The target was a bacterial glutaredoxin: MPKAEVKIYTTDYCPYCKKAKSLLASKGLKYEEIDITNDPDTRSKLVQMTGRNTVPQIFINSKHIGGYTDLERDNMSGHLDLLLNEQESES

The starting antibody Fv, with its heavy (HC) and light (LC) chains each numbered sequentially, was: VH: QVQLVETGGGLVQPGGSLRLSCEASEITISDHDMTWVRQAPGKGLEWVSLIYDDGDIYLSDSLKGRFTVSRDNSKNTMNLEMNSLRAGDTAVYYCARLAVMSPFAGDVWGQGTTVTVSS VL: AIQLTQSPSSLSASVGDRVTITCQATHDTMLAMNWYQQKPGKAPKLLIYDTDRLETGVPSRFSGSGFGTTFTFTISSLQPEDIATYFCHQDYKNRMIFGPGTKVEIK

In silico complex, binder last:
């Protein structure tokens, strides 16, 4: 199983977040979910870090992947699998 | 070509029942998130129900207890059973597929089937 | 609960004009906005998804943008075939939420 470090910023009302978590789980990834539904300070920091004001926002090995559409594009192109394997090959 | 075709509309009296069907071609319905959306004459779009590819079902709160959504995989259909119909249910009923790449945007729509609830 | 409003509710413009429609959410959900075109007697057609991305086969004169609670849809040069009603749409709590629509006509 890949050992990449994954963070996902979500809200509890976001159906894209449901799809993103399902995709990550299908790859056997454990992820840290940061629920910002009632956390305006973290929302503001996320916008500053990413330039995006949407959820989900996904980070793999501290690299910003983007939102759900970006994650799925990387998955369909095979780039997601390459990112997951980079962590393993460096160890 | 991916196509969705709705059937089962018609004229019905208040308190009556109808069953609508959405038949898909070129796709397997259970592989996709699917939705029913209705439009009353001269009005906007109103969400009715959604069924996710994993089978989770969501229905508009005002329609709970009267409407039921389901899939029949052997016929490759999504169905809407409508009971206790009222004049306010008069509409064109569309089924649509929600896109994988789009954040649940309806990328394929049927032509709709008309339900008229009238004495 | 979230509601979407659209302005204007209708407009008339000449061929070649720039047309802008605004969709307003009651609060910032951090969710993307979609836009549909509906011609009389036809089903809706997806034009814009994920706030600013064009659906395949959609002419480049259509565009979308938005941040926070305010989203815009623009036709850079109105054509006769663009006569339609335009709807914004956002998913929220596993529900599809639609704006009320904006009717676009040619003068």
């Amino acid at each position: 199983m890949p050992k990449a470090e994954v963070k996902i910023y979500t809200t509890d009302y976001c159906p894209y977040c449901k799809k993103a978590k399902s995709l990550l789980a299908s790859k056997g990834l454990k992820y840290e979910e940061i629920d910002i539904t009632n956390d305006p300070d973290t929302r503001s920091k996320l916008v500053q870090m990413t330039g995006r004001n949407t959820v989900p926002q996904i980070f793999i090995n501290s690299k910003h992947i983007g939102g759900y559409t970006d994650l799925e594009r990387d998955n369909m192109s095979g780039h997601l699998d390459l990112l997951l394997n980079e962590q393993e090959s460096e160890s | 070509q991916v196509q969705l075709v709705e059937t089962g509309g018609g004229l019905v009296q208040p308190g009556g029942s109808l069953r609508l069907s959405c038949e898909a071609s070129e796709i397997t319905i259970s592989d996709h998130d699917m939705t029913w959306v209705r439009q009353a004459p001269g009005k906007g779009l109103e969400w009715v129900s959604l069924i996710y590819d994993d089978g989770d079902i969501y229905l508009s709160d005002s329609l709970k207890g009267r409407f039921t959504v389901s899939r029949d995989n052997s016929k490759n259909t999504m169905n809407l059973e409508m009971n206790s119909l009222r004049a306010g249910d008069t509409a064109v009923y569309y089924c649509a597929r929600l896109a994988v790449m789009s954040p649940f945007a309806g990328d394929v729509w049927g032509q709709g089937t008309t339900v008229t609830v009238s004495s | 609960a979230i509601q979407l409003t659209q302005s204007p509710s209708s407009l008339s413009a000449s061929v070649g004009d720039r047309v802008t429609i605004t969709c307003q959410a009651t609060h910032d959900t951090m969710l993307a906005m979609n836009w549909y075109q509906q011609k009389p007697g036809k089903a809706p057609k997806l034009l814009i998804y994920d706030t600013d991305r064009l659906e395949t086969g959609v002419p480049s004169r259509f565009s979308g943008s938005g941040f926070g609670t305010t989203f815009t849809f623009t036709i850079s040069s109105l054509q006769p075939e663009d006569i339609a009603t335009y709807f914004c749409h956002q998913d929220y709590k596993n529900r599809m939420i639609f704006g009320p629509g904006t009717k676009v006509e040619i003068k």

None of these binders was made or assayed, so all structures and effects on binding are predictions.

The first variant changed LC Thr29 to Leu in CDR-L1. The threonine had rested against target Tyr13 and formed a backbone hydrogen bond to it. The replacement was predicted to be advantageous, and this variant became the working design. Leucine kept both interactions, while neighboring LC Asp28 gained a hydrogen bond to target Asn53. A larger nonpolar side chain may have suited the aromatic ring and helped position the loop.

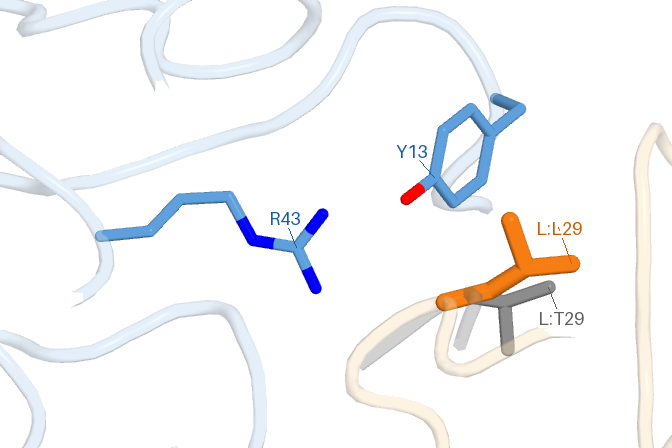
LC Thr29 to Leu near target Tyr13 and Arg43, with the old side chain in gray, the new one in orange and target residues in blue. Each close-up shows one of several predicted models, with close polar atoms joined by dashes; the description keeps to bonds found in a majority of the models.

Two CDR-L1 replacements followed together, LC Leu29 to Met and LC Met30 to Ser. The leucine had contacted target Tyr13, while LC Met30 had nestled among target Ile36, Arg43, Asn53, Thr54 and Val55. By the model, this variant was less likely to bind, and it was set aside. The Tyr13 contacts survived, as did a backbone hydrogen bond with Val55. Serine hydrogen-bonded to Arg43 but packed only against Thr54, and the bonds from LC Asp28 to target Asn53 and LC Asp50 to target Thr69 disappeared. Lost packing was a likely cause, although neither replacement was tried alone.

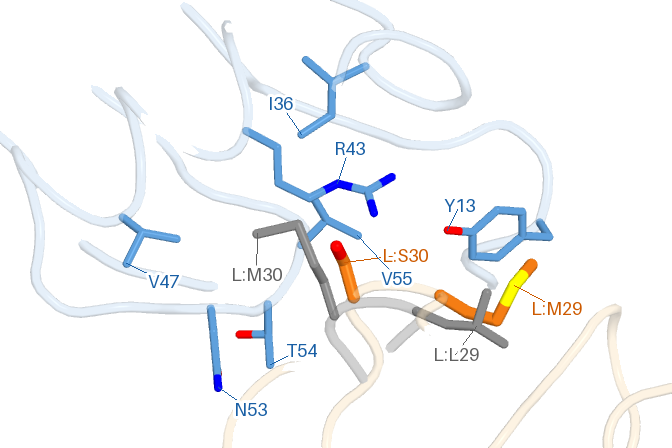
LC Leu29 to Met and LC Met30 to Ser, with target Tyr13, Ile36, Arg43, Thr54 and Val55.

The next variant combined LC Met30 to Leu, in that same patch, with LC Asp50 to Thr in CDR-L2, where aspartate had hydrogen-bonded to target Thr69. The pair was predicted to be damaging and was dropped. Leucine preserved most of methionine's contacts but did not reach target Ile36, and threonine only grazed target Tyr16 and Thr69. Either the shorter reach of leucine or the missing hydrogen bond could have been responsible.

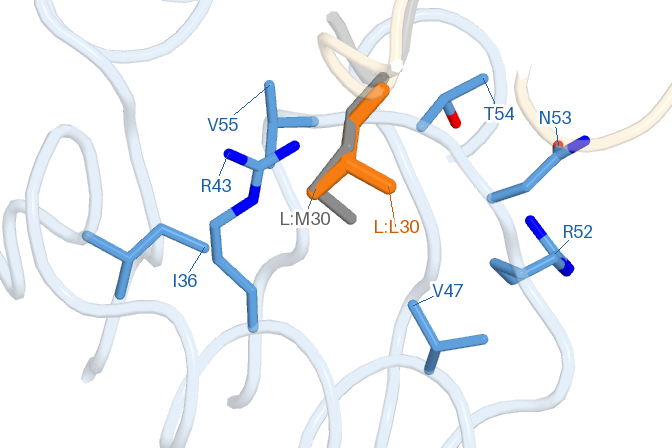
LC Met30 to Leu among target Ile36, Arg43, Asn53, Thr54 and Val55.

HC Phe104 to Leu in CDR-H3 was then paired with LC Asp50 to Leu. The phenylalanine had lain against target Pro15, and the aspartate had bonded to target Thr69. Binding became less likely in the model, so the working design stood. Each leucine packed against its predecessor's partner, but LC Arg53 lost its contact with Thr69. A nonpolar side chain cannot accept a hydrogen bond from threonine, which may have mattered, as may the removal of the aromatic ring.

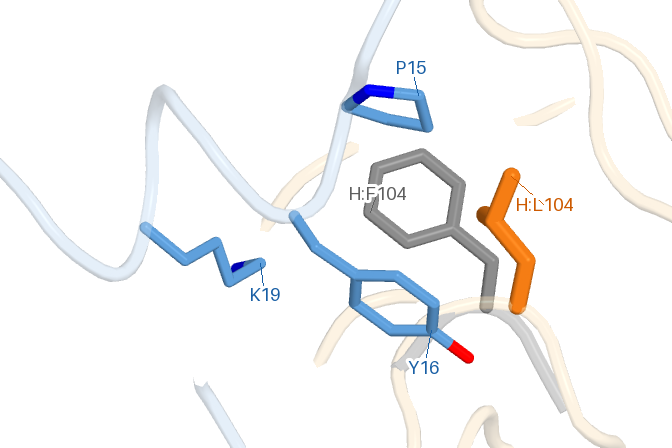
HC Phe104 to Leu beside target Pro15, Tyr16 and Lys19.

Another variant joined HC Tyr52 to His in CDR-H2 with LC Asp91 to Tyr in CDR-L3. HC Tyr52 had only brushed target Pro15 and Lys18, and LC Asp91 had packed against Pro15. This combination was predicted to be severely damaging and was discarded. Histidine found no lasting partner, while the new tyrosine still met Pro15. Elsewhere, HC Asp56 lost its salt bridge to target Lys18, HC Pro103 its packing against target Tyr68, and LC Asp50 its bond to target Thr69. Such scattered losses suggested a shift of the interface, perhaps to accommodate the bulky ring.

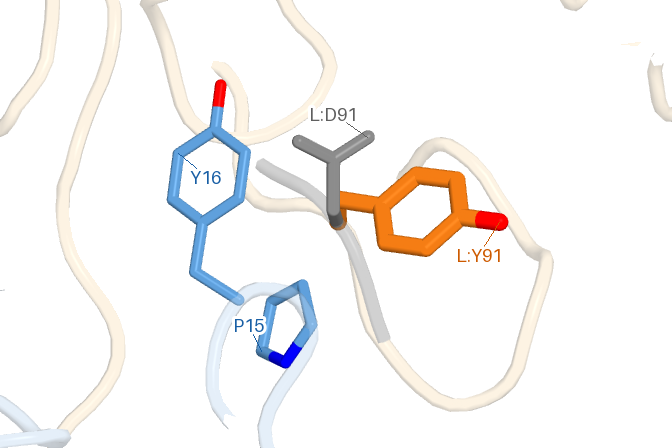
LC Asp91 to Tyr with target Pro15 and Tyr16.

HC Ala99 to Arg altered a CDR-H3 residue that had no stable contact with the target. The model made this variant less likely to bind, and it was not kept. Arginine made no stable contact either, and adjacent HC Val100 came away from target Glu72. A large side chain with an uncompensated charge may have disturbed the loop.

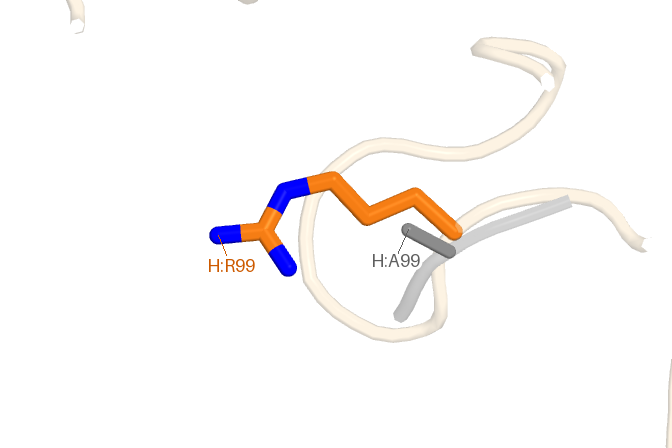
HC Ala99 to Arg, with no target residue near enough to be drawn.

Next came HC Tyr52 to Glu together with LC Arg95 to Asn in CDR-L3. The tyrosine had lightly touched target Pro15 and Lys18, and the arginine had lacked a steady target partner. The pair was predicted to be advantageous, and both entered the working design. Glutamate formed salt bridges with target Lys18 and Lys19, and HC Tyr58 gained a hydrogen bond to Lys18. Matching an acid to these two helical lysines was the most visible explanation, though the asparagine, still out of contact, could have contributed indirectly.

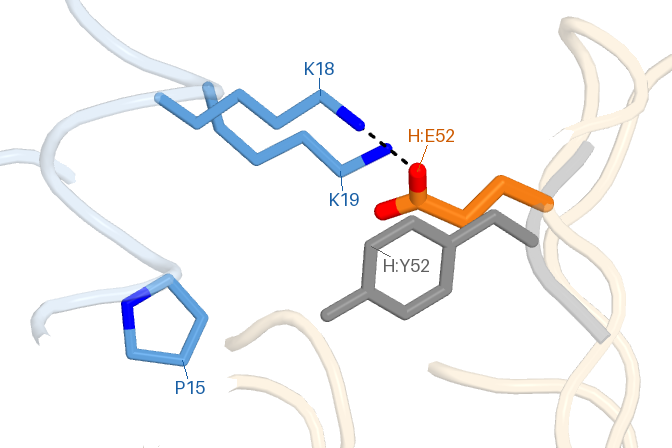
HC Tyr52 to Glu with target Pro15, Lys18 and Lys19.

LC Lys93 to Phe changed a CDR-L3 residue that had packed against target Tyr13 and shared a backbone hydrogen bond with it. The replacement was predicted to be tolerated, without clear benefit, and lysine was retained. Phenylalanine preserved both interactions and added packing against target Asp12, while LC Asp91 gained contact with target Pro15. The backbone bond, available to either residue, may have mattered more than the side chain.

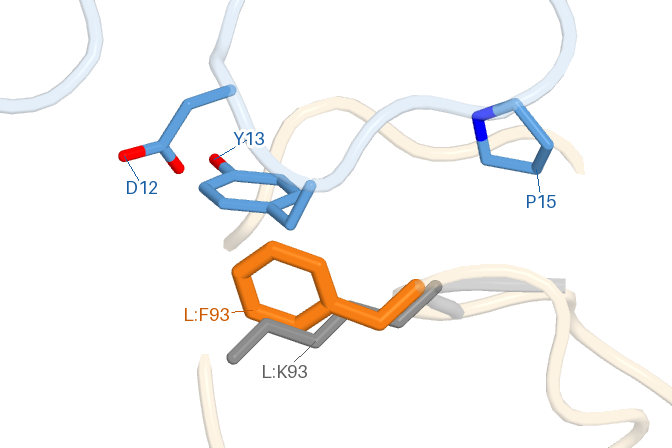
LC Lys93 to Phe near target Asp12, Tyr13 and Pro15.

LC Leu29 to Val was combined with LC Asp50 to Lys, altering residues that had contacted target Tyr13 and Thr69, respectively. By the model, the variant was far less likely to bind, and it was rejected. No reliable arrangement of the complex emerged, so new contacts could not be assigned. Reversing a charge beside Thr69, on a helix that also carried target Arg73, was one possible cause, but its effect could not be separated from that of valine.

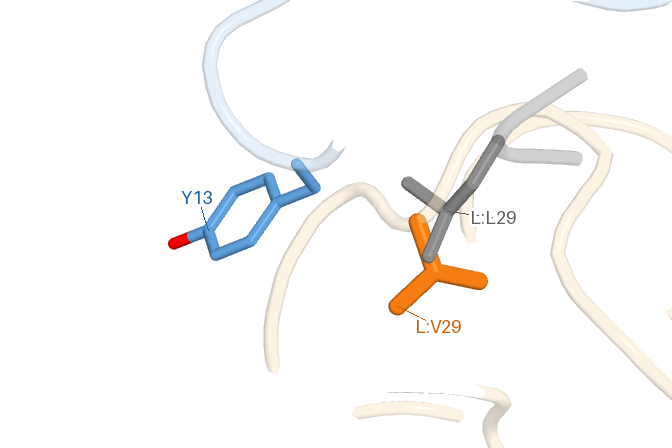
LC Leu29 to Val with target Tyr13.

HC Ala99 to Arg was tried again, now in the working design containing HC Glu52 and LC Asn95. The alanine still had no persistent target contact. The replacement was predicted to be damaging and was left out. Arginine again failed to engage the target, and HC Val100 again lost target Glu72, although HC Asp53 gained a salt bridge to target Lys19. The repeated loss was consistent with a disturbance of CDR-H3.

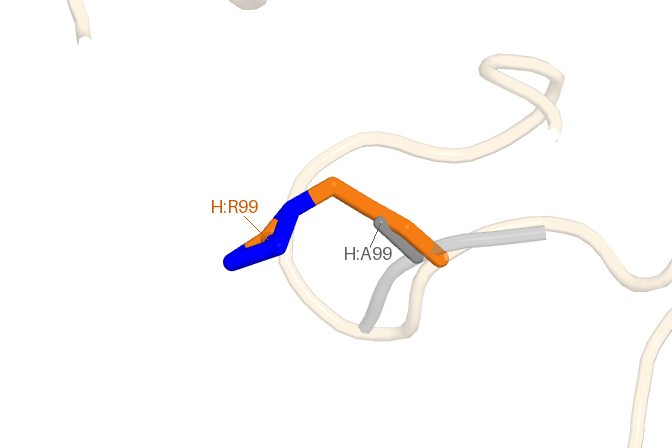
HC Ala99 to Arg, with no target residue within drawing range.

In the same loop, HC Pro103 to Phe replaced a residue that had lain against target Tyr16, Lys19 and Tyr68. The modelled likelihood of binding fell, and proline stayed. Phenylalanine made a backbone hydrogen bond to Tyr16 and packed against target Thr69. HC Phe104 gained contacts with Lys19 and Tyr68, and HC Asp53 bridged to Lys19, but HC Val100, HC Met101 and HC Ser102 lost hydrogen bonds to Tyr68, Thr69 and Tyr16, respectively. Proline's rigid backbone had probably supported the loop shape that allowed those bonds.

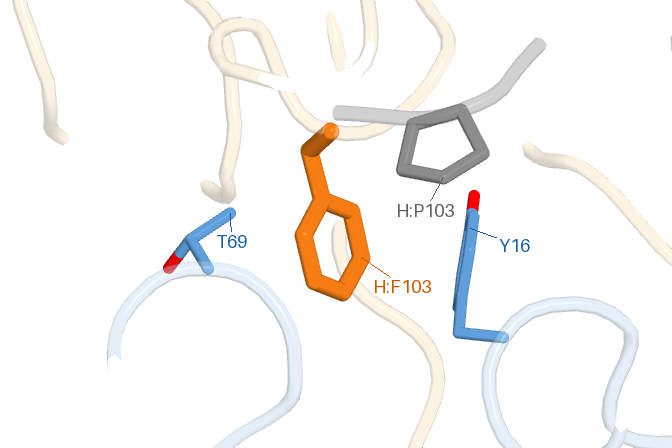
HC Pro103 to Phe near target Tyr16 and Thr69, with the old binder laid onto the new pose.

The following variant carried LC Ala32 to Leu in CDR-L1 and LC Asp91 to Pro. The alanine had just reached target Thr54, and the aspartate had skimmed target Pro15 and Tyr16. Together the replacements were predicted to be damaging, and neither was adopted. Leucine packed against Tyr16 and Thr54, and proline against Pro15 and Tyr16. However, HC Val100 lost its backbone bond to target Tyr68, and LC Arg53 its packing against target Thr69. Closer contact here may have displaced other loops.

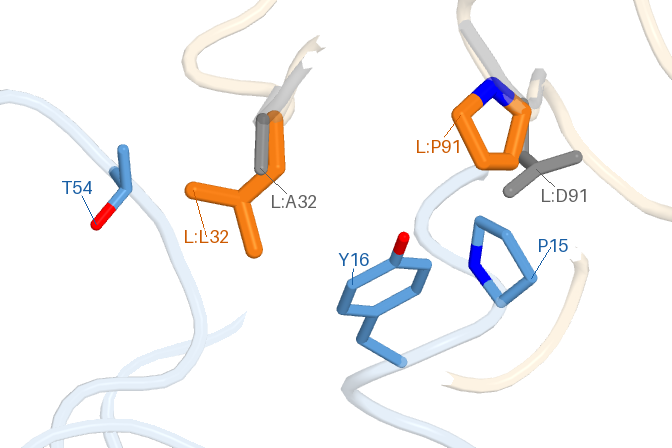
LC Ala32 to Leu and LC Asp91 to Pro, with target Pro15, Tyr16 and Thr54.

HC Ile29 to Leu affected a CDR-H1 position with no steady target contact. It was predicted to be tolerated, leaving the working design as it was. Leucine also stayed clear of the target, and exchanging such similar side chains presumably changed little.

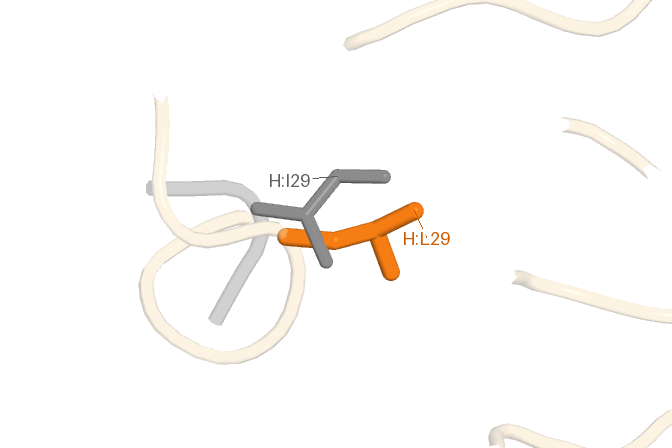
HC Ile29 to Leu, with no target residue close enough to appear.

LC Tyr92 to Ser removed a CDR-L3 ring that had leaned on target Tyr13. The variant was about as likely to bind, by the model, and was not carried forward. Serine made only glancing contact with target Tyr13 and Pro15. Hydrogen bonds from HC Tyr58, HC Val100 and LC Leu29 to the target were lost, while HC Asp53 gained a salt bridge to target Lys19 and LC Leu31 met Pro15. These changes may have offset one another.

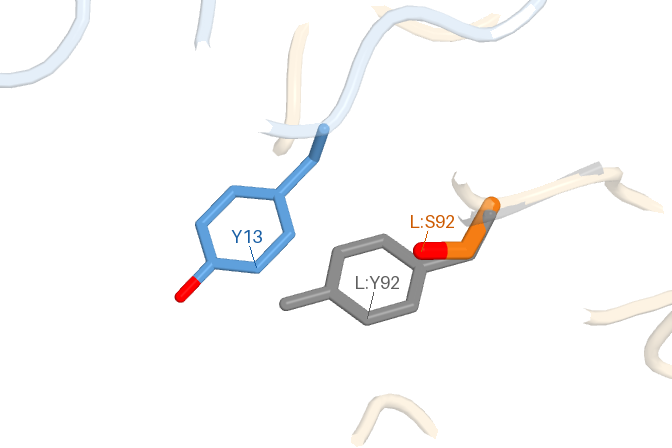
LC Tyr92 to Ser beside target Tyr13.

In the framework, LC Tyr49 to Glu changed a residue that had grazed target Thr69. The prediction was that this would be damaging, so tyrosine remained. Glutamate had no lasting target contact, and LC Asp28 gained packing against target Arg43. The contacts did not explain the result.

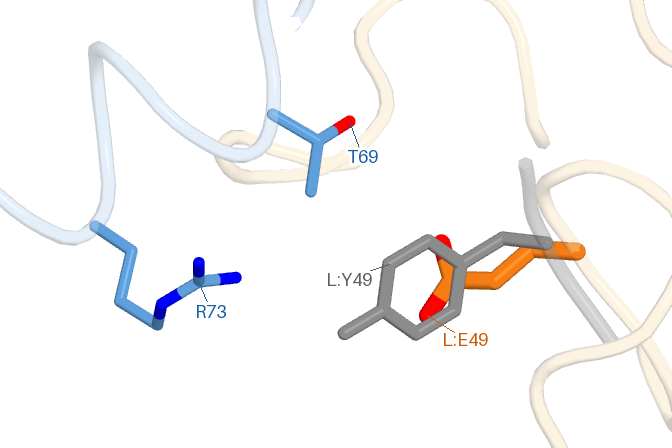
LC Tyr49 to Glu with target Thr69 and Arg73.

HC Ala99 to Arg was then combined with LC Met96 to Glu in CDR-L3. Neither original residue had made steady contact with the target. By the model, this variant was more likely to bind, and it became the working design. Arginine now packed against target Pro15, while glutamate remained out of contact. HC Phe104 reached target Met76, and LC Asp91 packed against and hydrogen-bonded to target Tyr16. In exchange, HC Glu52 lost its salt bridge to target Lys19, and HC Tyr58 and HC Val100 lost hydrogen bonds. Arginine alone had been unfavorable in the same background, so adding glutamate reversed the outcome, perhaps by balancing the charge between the two CDR3 loops. Whether glutamate would have helped by itself was not examined.

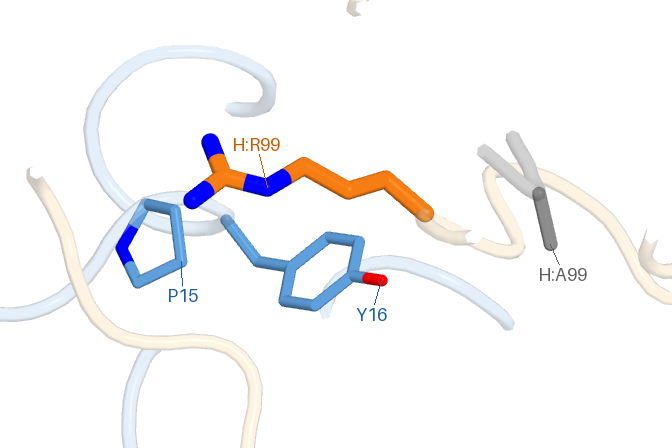
HC Ala99 to Arg near target Pro15 and Tyr16, with the old binder laid onto the new pose.

LC Leu29 to Val was next paired with LC Tyr49 to Phe. The leucine had rested on target Tyr13, and the tyrosine had lightly touched target Thr69. The pair was predicted to be damaging and was not retained. Valine kept the packing and added a backbone bond to Tyr13, while phenylalanine remained at the edge of Thr69. LC Asp91 lost its packing against target Tyr16, and LC Lys93 its hydrogen bond to the backbone of target Asp12. The cost may therefore have arisen indirectly in CDR-L3, from either replacement.

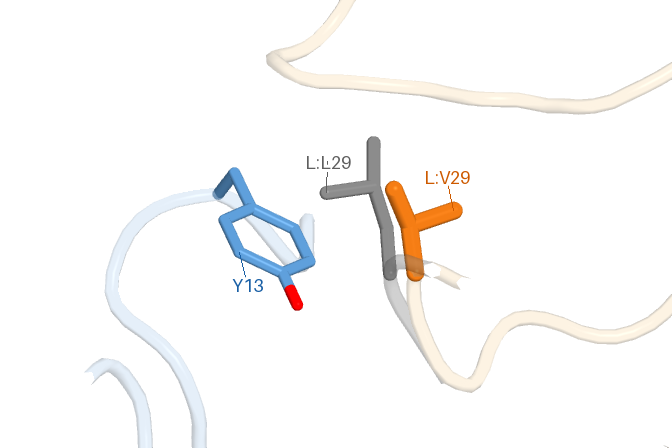
LC Leu29 to Val next to target Tyr13.

LC Lys93 to Phe was also repeated in this working design, where lysine had bonded to the backbone of target Asp12 as well as engaging target Tyr13. The replacement was predicted to be tolerated but offered no clear advantage, and lysine stayed. Phenylalanine gave up the Asp12 bond and kept the packing and backbone bond with Tyr13, again suggesting that these were the more important interactions.

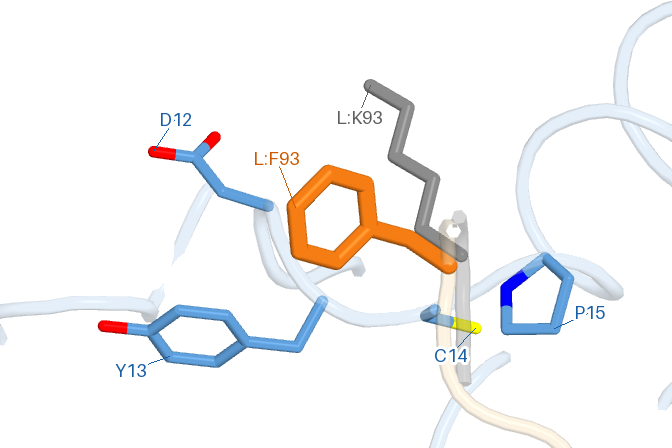
LC Lys93 to Phe with target Asp12, Tyr13, Cys14 and Pro15.

The best design overall thus carried HC Tyr52 to Glu, HC Ala99 to Arg, LC Thr29 to Leu, LC Arg95 to Asn and LC Met96 to Glu. By the model, it was far more likely to bind than the starting antibody, and its interface was predicted with confidence.

Its sequence was: VH: QVQLVETGGGLVQPGGSLRLSCEASEITISDHDMTWVRQAPGKGLEWVSLIEDDGDIYLSDSLKGRFTVSRDNSKNTMNLEMNSLRAGDTAVYYCARLRVMSPFAGDVWGQGTTVTVSS VL: AIQLTQSPSSLSASVGDRVTITCQATHDLMLAMNWYQQKPGKAPKLLIYDTDRLETGVPSRFSGSGFGTTFTFTISSLQPEDIATYFCHQDYKNNEIFGPGTKVEIK

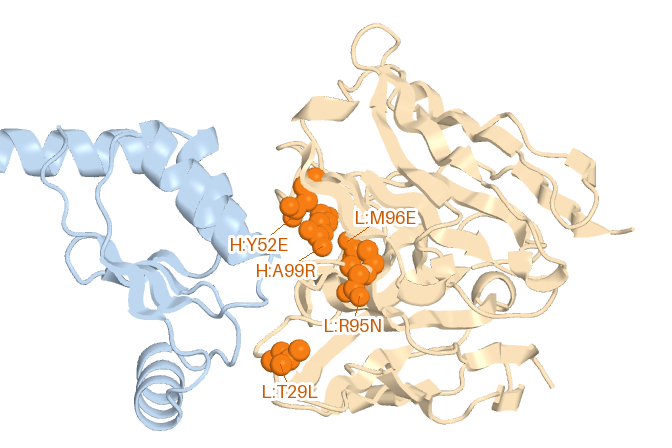
The whole final complex, with the target in pale blue, the binder in pale orange and side chains that differ from the start as orange spheres.

Taken together, the predictions favored an acidic HC surface facing target Lys18 and Lys19. HC Glu52, HC Asp54 and HC Asp56 paired with the first lysine, and HC Asp33 and HC Asp53 with the second. Around target Tyr13, they favored leucine at LC position 29 and a backbone hydrogen bond from LC position 93, with some freedom of side chain at LC positions 92 and 93. The long, flexible LC Met30 appeared suited to the patch formed by target Ile36, Arg43 and Asn53 through Val55, and the hydrogen-bond acceptor LC Asp50 to target Thr69. CDR-H3 covered target Pro15, Tyr16, Tyr68 and Met76, with proline preferred over phenylalanine at HC position 103.

The predictions argued against HC Arg99 without LC Glu96, and against glutamate at LC position 49. Variants that shortened LC Met30 or replaced LC Leu29, LC Asp50 or LC Asp91 were also consistently disfavored, although each carried a second replacement that could have shared the blame.